Substitutions in an antibody Fv modelled against an EcoRII C-terminal domain protein

The target is a Campylobacter protein containing a type II restriction endonuclease EcoRII C-terminal domain.

Target sequence: MGLGKIVDSILPSADAFSEFRNQCIIGSMKTTLRERWQEVVEEINRSNLPNIYLLTTDNNISENQIKQMREHNIILVVNKEVKDTFLNYRNVISFETYLTTNIPQVLKYWEDQNEH

Starting Fv, numbered sequentially along each chain: VH: EVQLVESGPALVKPTQTLTLTCSFSGFSLSTSDFVASWIRQPPGKALEWLALIMDMMGYRYITYSSSLKTRLTISKDTSKSQVVLTMTNMDPVDTATYYCARLPMELFFAEFTIDLWGRGTLVTVSS VL: QPVLTQPPSASGTPGQRVTISCSGSSSIMRFYSISWYQQVPGTAPKLLIYGNSNRPSGVPDRFSGSKSATSASLAISGLQSEDEADYYCAAGHIGLKNAVVFGGGTKLTVL

In silico complex, binder last:
Amino acid sequence: MGLGKIVDSILPSADAFSEFRNQCIIGSMKTTLRERWQEVVEEINRSNLPNIYLLTTDNNISENQIKQMREHNIILVVNKEVKDTFLNYRNVISFETYLTTNIPQVLKYWEDQNEH
Amino acid sequence: EVQLVESGPALVKPTQTLTLTCSFSGFSLSTSDFVASWIRQPPGKALEWLALIMDMMGYRYITYSSSLKTRLTISKDTSKSQVVLTMTNMDPVDTATYYCARLPMELFFAEFTIDLWGRGTLVTVSS
Amino acid sequence: QPVLTQPPSASGTPGQRVTISCSGSSSIMRFYSISWYQQVPGTAPKLLIYGNSNRPSGVPDRFSGSKSATSASLAISGLQSEDEADYYCAAGHIGLKNAVVFGGGTKLTVL
Repeated sequence: MGLGKIVDSILPSADAFSEFRNQCIIGSMKTTLRERWQEVVEEINRSNLPNIYLLTTDNNISENQIKQMREHNIILVVNKEVKDTFLNYRNVISFETYLTTNIPQVLKYWEDQNEH
Repeated sequence: EVQLVESGPALVKPTQTLTLTCSFSGFSLSTSDFVASWIRQPPGKALEWLALIMDMMGYRYITYSSSLKTRLTISKDTSKSQVVLTMTNMDPVDTATYYCARLPMELFFAEFTIDLWGRGTLVTVSS
Repeated sequence: QPVLTQPPSASGTPGQRVTISCSGSSSIMRFYSISWYQQVPGTAPKLLIYGNSNRPSGVPDRFSGSKSATSASLAISGLQSEDEADYYCAAGHIGLKNAVVFGGGTKLTVL
């Protein structure tokens, strides 16, 4: 697969990633965030990824962490309560948006490529 | 150890509503993200997926078999550590063993692999 | 029509190698992982292979899985009498119309 252990999901699949990595969603999950987003930055740089989606249940996320993650191409996926605190940050999305917008957009690309 | 136990009626009359409950032990539904599913198997026939419920980060994702979705409702009762399936308008062709199942969250939100099956409960639909 | 197709039966003698195939549409086989479940008669299924080729803890290494762009295979080497069971391939993914799709099952007989 070529991705480090911090990657927890590849959408639509690892086979799709092998075919065209730039049309995949690469996800990492951290229950408690703190400084662990830095592991994600290392993976983005090592694997030359356009971004990584970082999913967290942590309710204690600072504006400064969000700005730092934005600068490093991390898209933070959080619960609605946290999202509502950070509405002006384009790199912060809710889990609902992740499931109902981001995932369907990627899957539609692959469906459109699969003629048969 | 985590265990799944299905419960519900063994016999249902045609047109009635079936309600099945899956009880989880050794696992807290109120504090854990999880994916649960219901599958059925008519006697001597193949497995058929029915429904899936995923709670993740305060968002509940639910999906149903496309052919049965108007008849199915899946829900979770966290206070009782239970997942409930309701299937309306039962017919003799719905006679099957019904299984509840757990899918591990760590295997990815996108891939649905069943790592634990309940023992199943036979539901017979006849007059 | 079925999305994942398996032969309805297979057989082998003890010690032999048996393969069970699973074919599906190119969209499923190219992009989605295949899992395999074993169901001993009268019991619930159990997970045998996930992610095309991974064995969960407790599954003997004589069970192996593989996948190509058009099909998946379960191979059982060193066939034993207790391997007599039904075997189901499946694809489970949020991108599928039905989140989990099972094959029709293969009844394996050990002669």

All structures and effects on binding are computed from a structure predictor's assessment of the interface, and none is measured.

Round 1 combines heavy-chain Y59L/A110G with light-chain S27T/R30K, and computed binding goes down sharply. In the starting template, heavy-chain Y59 of CDR-H2 rests against target F95, E96 and L99, while A110 grazes target L11. Light-chain S27 contacts target N114, and R30 forms a salt bridge with target E19. The variant cannot be placed reliably. Lysine keeps the charge, so losing the broad tyrosine ring is one plausible cause, though no substitution is isolated.

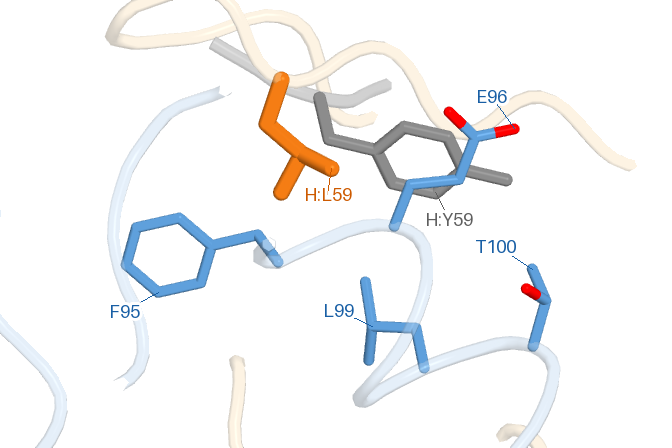
Heavy-chain Y59L near target F95, E96 and L99, with the old side chain in gray, the new one in orange and target residues in blue. Only one of the repeated predictions is pictured each time, with dashes for its possible hydrogen bonds; a bond that most other predictions lack is treated as absent in the text.

Round 2 tests heavy-chain F108Y/F109I with light-chain F31Y/G95D. The predicted effect is strongly negative, and the docking becomes uncertain. In the template's CDR-H3, F108 meets target D8 and S9, and F109 meets target M29 and L55. Light-chain F31 lies against target A16, W110 and N114, with G95 just reaching target L107. Added hydroxyls and a carboxylate may be costly to bury near these largely nonpolar surfaces.

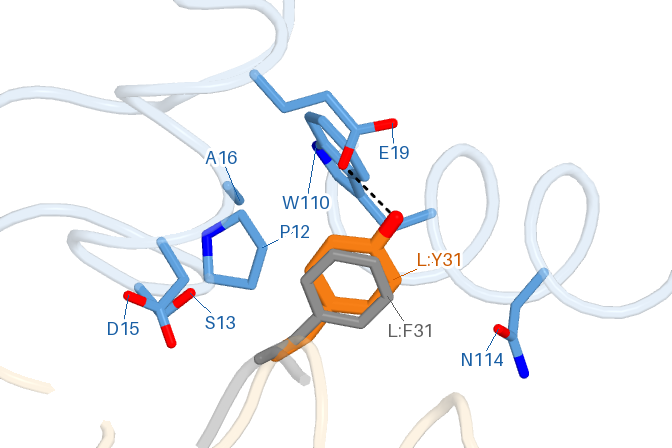
Light-chain F31Y near target A16, W110 and N114.

With heavy-chain Y61P/F109L and light-chain Y32W/N52D, round 3 comes out far behind in the prediction. Heavy-chain F109 loses the ring that covered target M29 and L55, and light-chain Y32, at the edge of target L107, grows bulkier. Heavy-chain Y61 and light-chain N52 have no consistent target contact, although proline could distort CDR-H2. No dependable complex emerges to distinguish these possibilities.

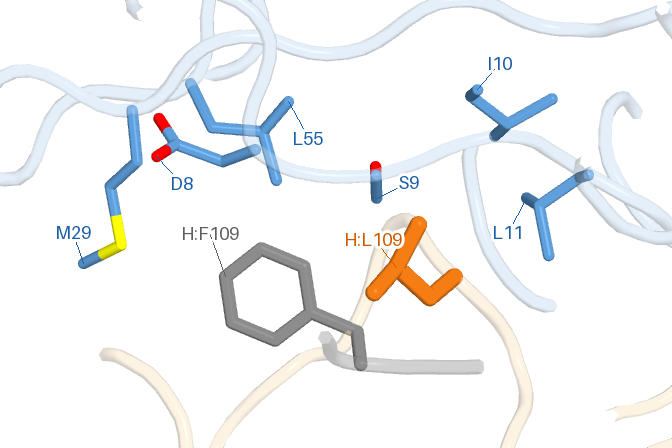
Heavy-chain F109L in an overlay with target S9, M29 and L55.

Round 4 makes heavy-chain F108D/F109M, and predicted binding is much weaker, with no settled orientation. Methionine preserves the nonpolar character that faced target M29 and L55. Aspartate, however, replaces a ring next to target D8 and S9, where like charges could repel.

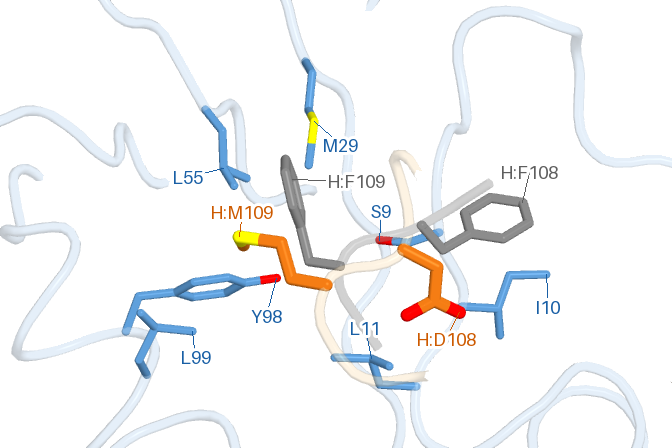
Heavy-chain F108D/F109M near target S9, M29 and L55.

Heavy-chain M56V/Y59R, in round 5, gives much lower predicted affinity. In the template both positions touch target F95, and heavy-chain Y59 also covers target E96 and L99. Arginine could in principle pair with the glutamate, but the model finds no reliable fit. A shorter valine and a missing ring may leave the nonpolar face of this helix poorly covered.

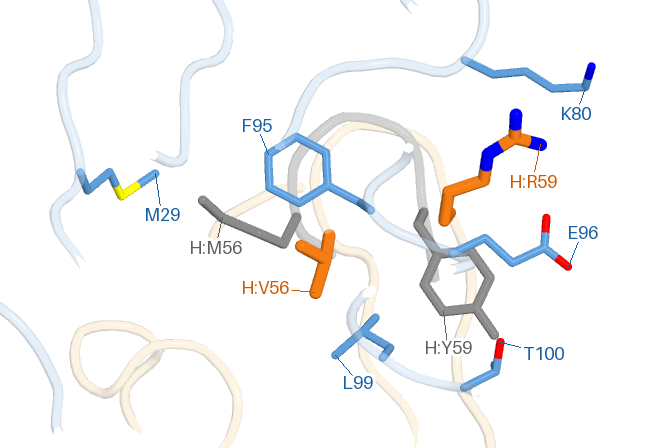
Heavy-chain M56V/Y59R near target F95, E96 and L99.

Round 6 introduces heavy-chain F108I/F109L, and computed binding goes up. I108 keeps the contacts with target D8 and S9, adds G27, S28 and L55, and hydrogen-bonds through its backbone to target Y98. L109 moves from target M29 and L55 to S9. Elsewhere, heavy-chain L107 reaches target F95, and light-chain Y32 hydrogen-bonds to target E111. The smaller aliphatic pair appears to let CDR-H3 settle against the target's strands, and F109L is evidently tolerated with different partners from those of round 3. This design becomes the template.

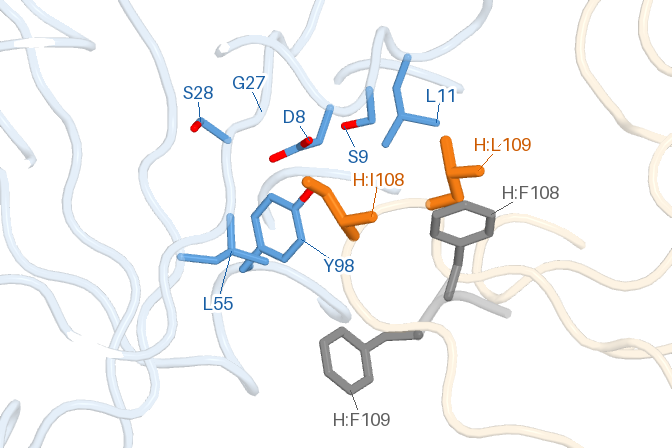
Heavy-chain F108I/F109L in an overlay with target D8, S9, G27, S28, L55 and Y98.

In round 7, light-chain Y32W/I94R has a large negative predicted effect. Y32 had contacted target L107 as well as bonding to E111, and I94 of CDR-L3 had rested on target L99. The variant has no trustworthy placement. Tryptophan removes the bonding hydroxyl and adds bulk, while arginine brings a charge to a leucine surface, and either could be responsible.

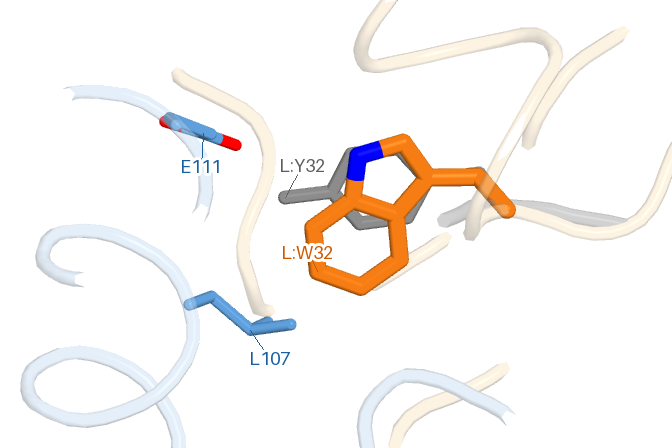
Light-chain Y32W in an overlay with target L107 and E111.

Round 8 pairs heavy-chain M54K with light-chain H93V and falls far behind in the prediction, again without a defined complex. Heavy-chain M54 only brushes target L99, and light-chain H93 only brushes target L11, I103 and L107. Such light contacts do not explain the loss, although lysine may be unwelcome at a nonpolar rim.

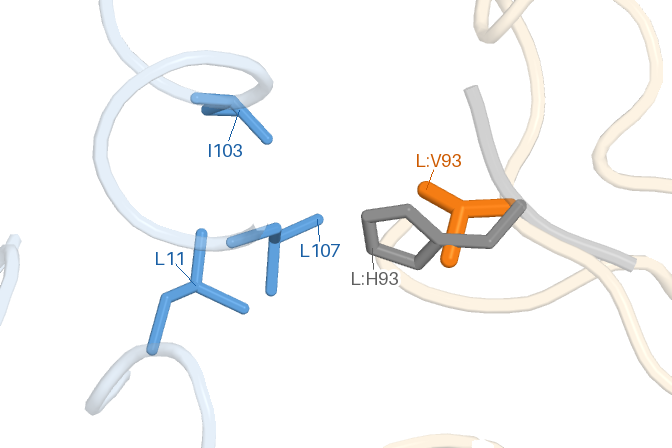
Light-chain H93V in an overlay with target L11, I103 and L107.

For heavy-chain L109T with light-chain G95L, in round 9, predicted affinity is much lower. Light-chain L95 gains packing against target L11 and I103, but heavy-chain T109 leaves target S9 and only skims L11 and P12. The Fv shifts. Light-chain S27 picks up target N114, while heavy-chain L107 loses target F95 and I108 loses both target S28 and its backbone bond to Y98. The new contacts seem too little to offset a displaced CDR-H3.

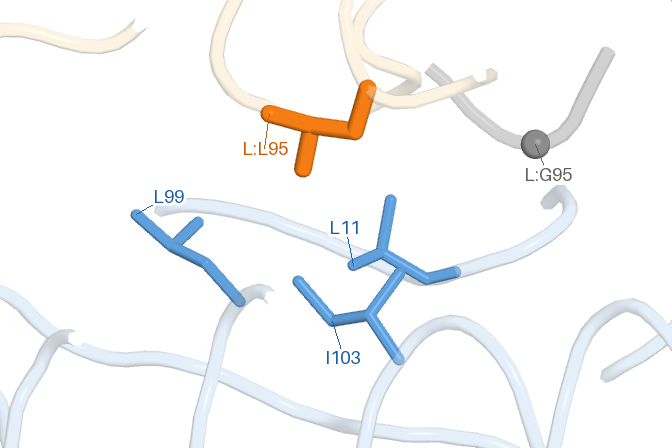
Light-chain G95L in an overlay with target L11, L99 and I103.

Round 10 makes light-chain F31L/G95T, and predicted binding is much stronger. L31 keeps target P12 and trades W110 and N114 for L107 and E111. T95 packs against target P104 and L107, where glycine offered almost nothing. Heavy-chain M57, M105 and L107 gain target V78, F95 and M29, respectively, although hydrogen bonds from light-chain S26 to target N114 and Y32 to target E111 disappear. Closer nonpolar packing across both chains probably outweighs those bonds. The pair is carried into the template.

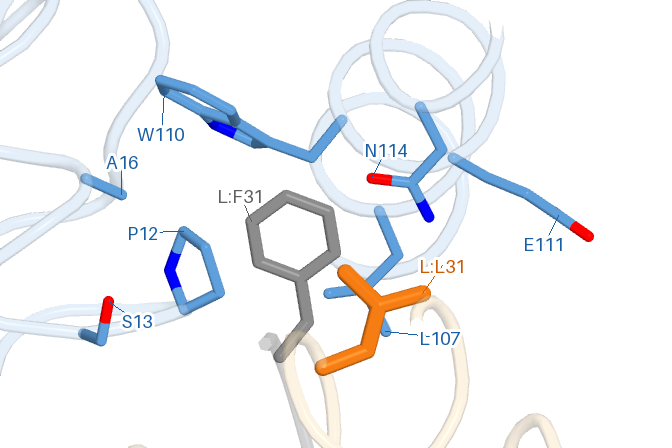
Light-chain F31L near target P12, L107, W110, E111 and N114.

Computed binding goes down in round 11, with heavy-chain L107F and light-chain S26L. Heavy-chain F107 touches the same target residues as the leucine, M29 and F95, while nearby M105 loses target F95. Light-chain L26 makes fuller contact with target N114. The ring may crowd its neighbor without reaching any new surface.

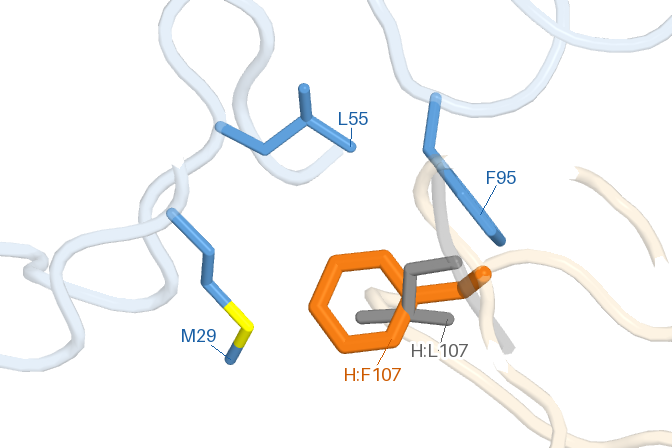
Heavy-chain L107F near target M29, L55 and F95.

Round 12 tests heavy-chain Y59F/I108V, and the predicted effect is negative. F59 retains target E96 and L99 and adds T100. V108 keeps the backbone bond to target Y98 but no longer reaches D8 or S28. Heavy-chain M56 and M105 both lose target F95, and the salt bridge from light-chain R30 to target E19 breaks. Removing only a hydroxyl and a carbon thus seems to loosen the wider interface.

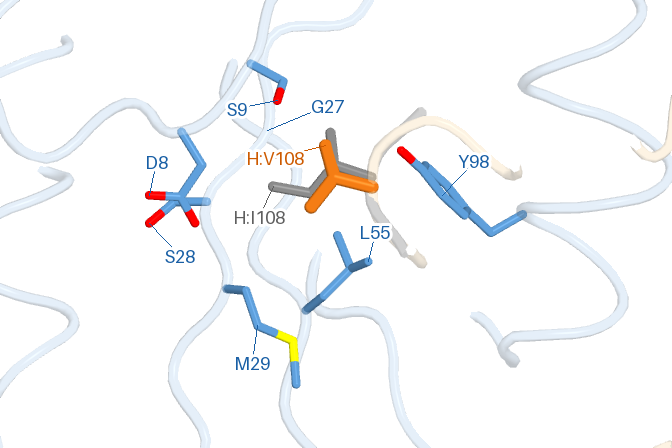
Heavy-chain I108V near target D8, S9, S28, L55 and Y98.

Heavy-chain I108M with light-chain I94V, in round 13, leaves predicted affinity about unchanged. Heavy-chain M108 exchanges target D8 and S28 for packing against Y53 and Y98, keeping the backbone bond, and heavy-chain M57 and L107 gain target L55. Light-chain V94 nearly loses target L99, and L31 loses target E111. Gains and losses may cancel, and the round 10 template stays.

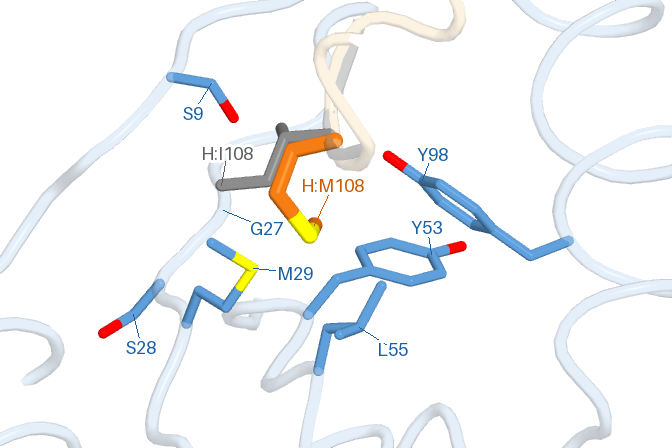
Heavy-chain I108M near target S9, G27, Y53, L55 and Y98.

Round 14 combines heavy-chain M57R with light-chain Y32S. Predicted binding is far weaker, and the model cannot place the Fv with confidence. Heavy-chain M57 had fitted among target T57, V78, N79 and F95, whereas light-chain Y32 now only grazed target L107. The methionine's more extensive packing makes its replacement by a charge the likelier cause.

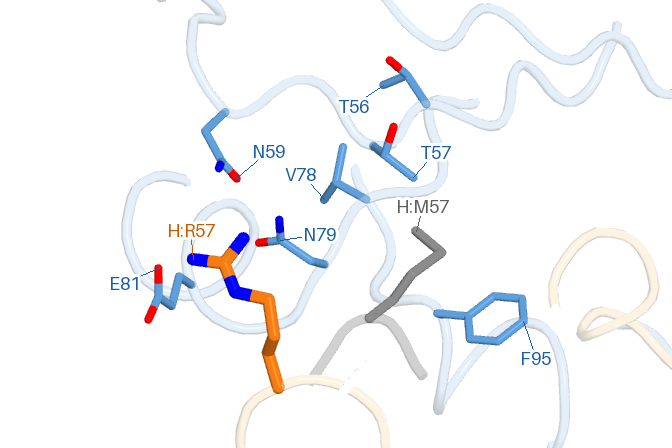
Heavy-chain M57R in an overlay with target T57, V78, N79 and F95.

In round 15, heavy-chain I108Y/L109Y comes out far behind in the prediction. Y108 keeps target D8, S9, L55 and the backbone bond to Y98, but exchanges G27 and S28 for M29. Y109 holds target S9 and loses L11. These modest changes do not fully explain the drop, though large rings may fit poorly against the strands.

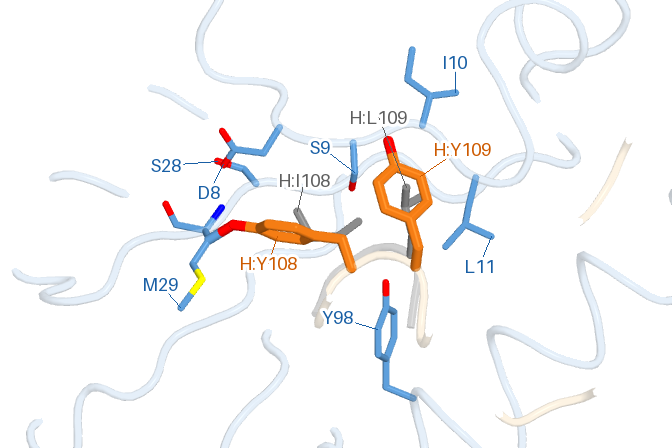
Heavy-chain I108Y/L109Y near target D8, S9, L11, S28, M29 and Y98.

Round 16 joins heavy-chain M54L/L107P with light-chain Y32F/I94F, and predicted affinity is higher. Light-chain F32 packs more fully on target L107, and F94 extends from target L99 to T100. Heavy-chain P107 keeps target F95 but releases M29, and L54 gives up a marginal contact with target L99. Heavy-chain I108 also loses target D8, and light-chain T95 loses target P104. Better aromatic packing or a proline-stiffened CDR-H3 could account for the gain. All four substitutions are kept.

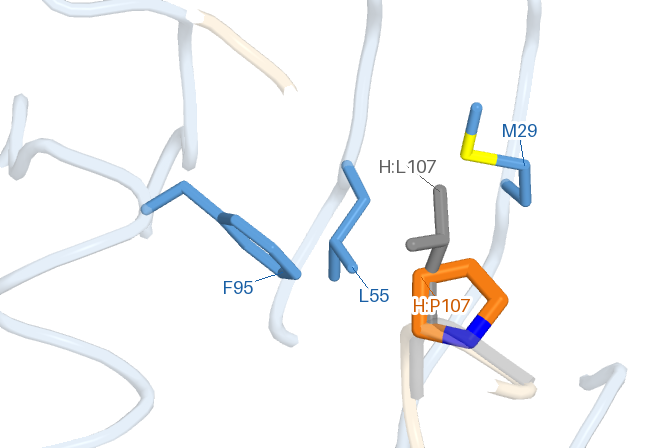
Heavy-chain L107P near target M29, L55 and F95.

The round 16 design is the best overall, with a confidently modelled interface and much stronger predicted binding than the start. It carries heavy-chain M54L/L107P/F108I/F109L and light-chain F31L/Y32F/I94F/G95T.

Its sequence is: VH: EVQLVESGPALVKPTQTLTLTCSFSGFSLSTSDFVASWIRQPPGKALEWLALILDMMGYRYITYSSSLKTRLTISKDTSKSQVVLTMTNMDPVDTATYYCARLPMEPILAEFTIDLWGRGTLVTVSS VL: QPVLTQPPSASGTPGQRVTISCSGSSSIMRLFSISWYQQVPGTAPKLLIYGNSNRPSGVPDRFSGSKSATSASLAISGLQSEDEADYYCAAGHFTLKNAVVFGGGTKLTVL

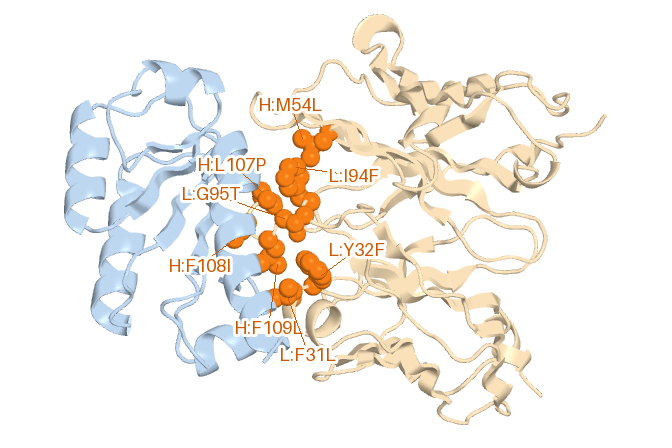
The final complex, with the target in pale blue, the Fv in pale orange and side chains that differ from the start as orange spheres.

For this target, the predictions favor mostly nonpolar coverage of the helices and adjoining strands. Target F95 is surrounded by heavy-chain M56, M57, M105 and P107, and target L99 by heavy-chain Y59 and M105 and light-chain F94. Heavy-chain 108 suits isoleucine, or possibly methionine, lying against target S9, G27 and L55 with a backbone bond to Y98, beside a leucine at 109 that covers target L11. Around target L107, the preferred set is light-chain L31, F32 and a compact T95, with R30 hydrogen-bonding to target N114 at the edge.

The predictions disfavor designs that put charges at heavy-chain 54, 57, 59 or 108 or light-chain 94 or 95. They also argue against tryptophan at light-chain 32, rings at heavy-chain 108 and 109, and changes that pull the binder away from target F95 or Y98. Because every round changes several residues, these preferences are inferred from combinations.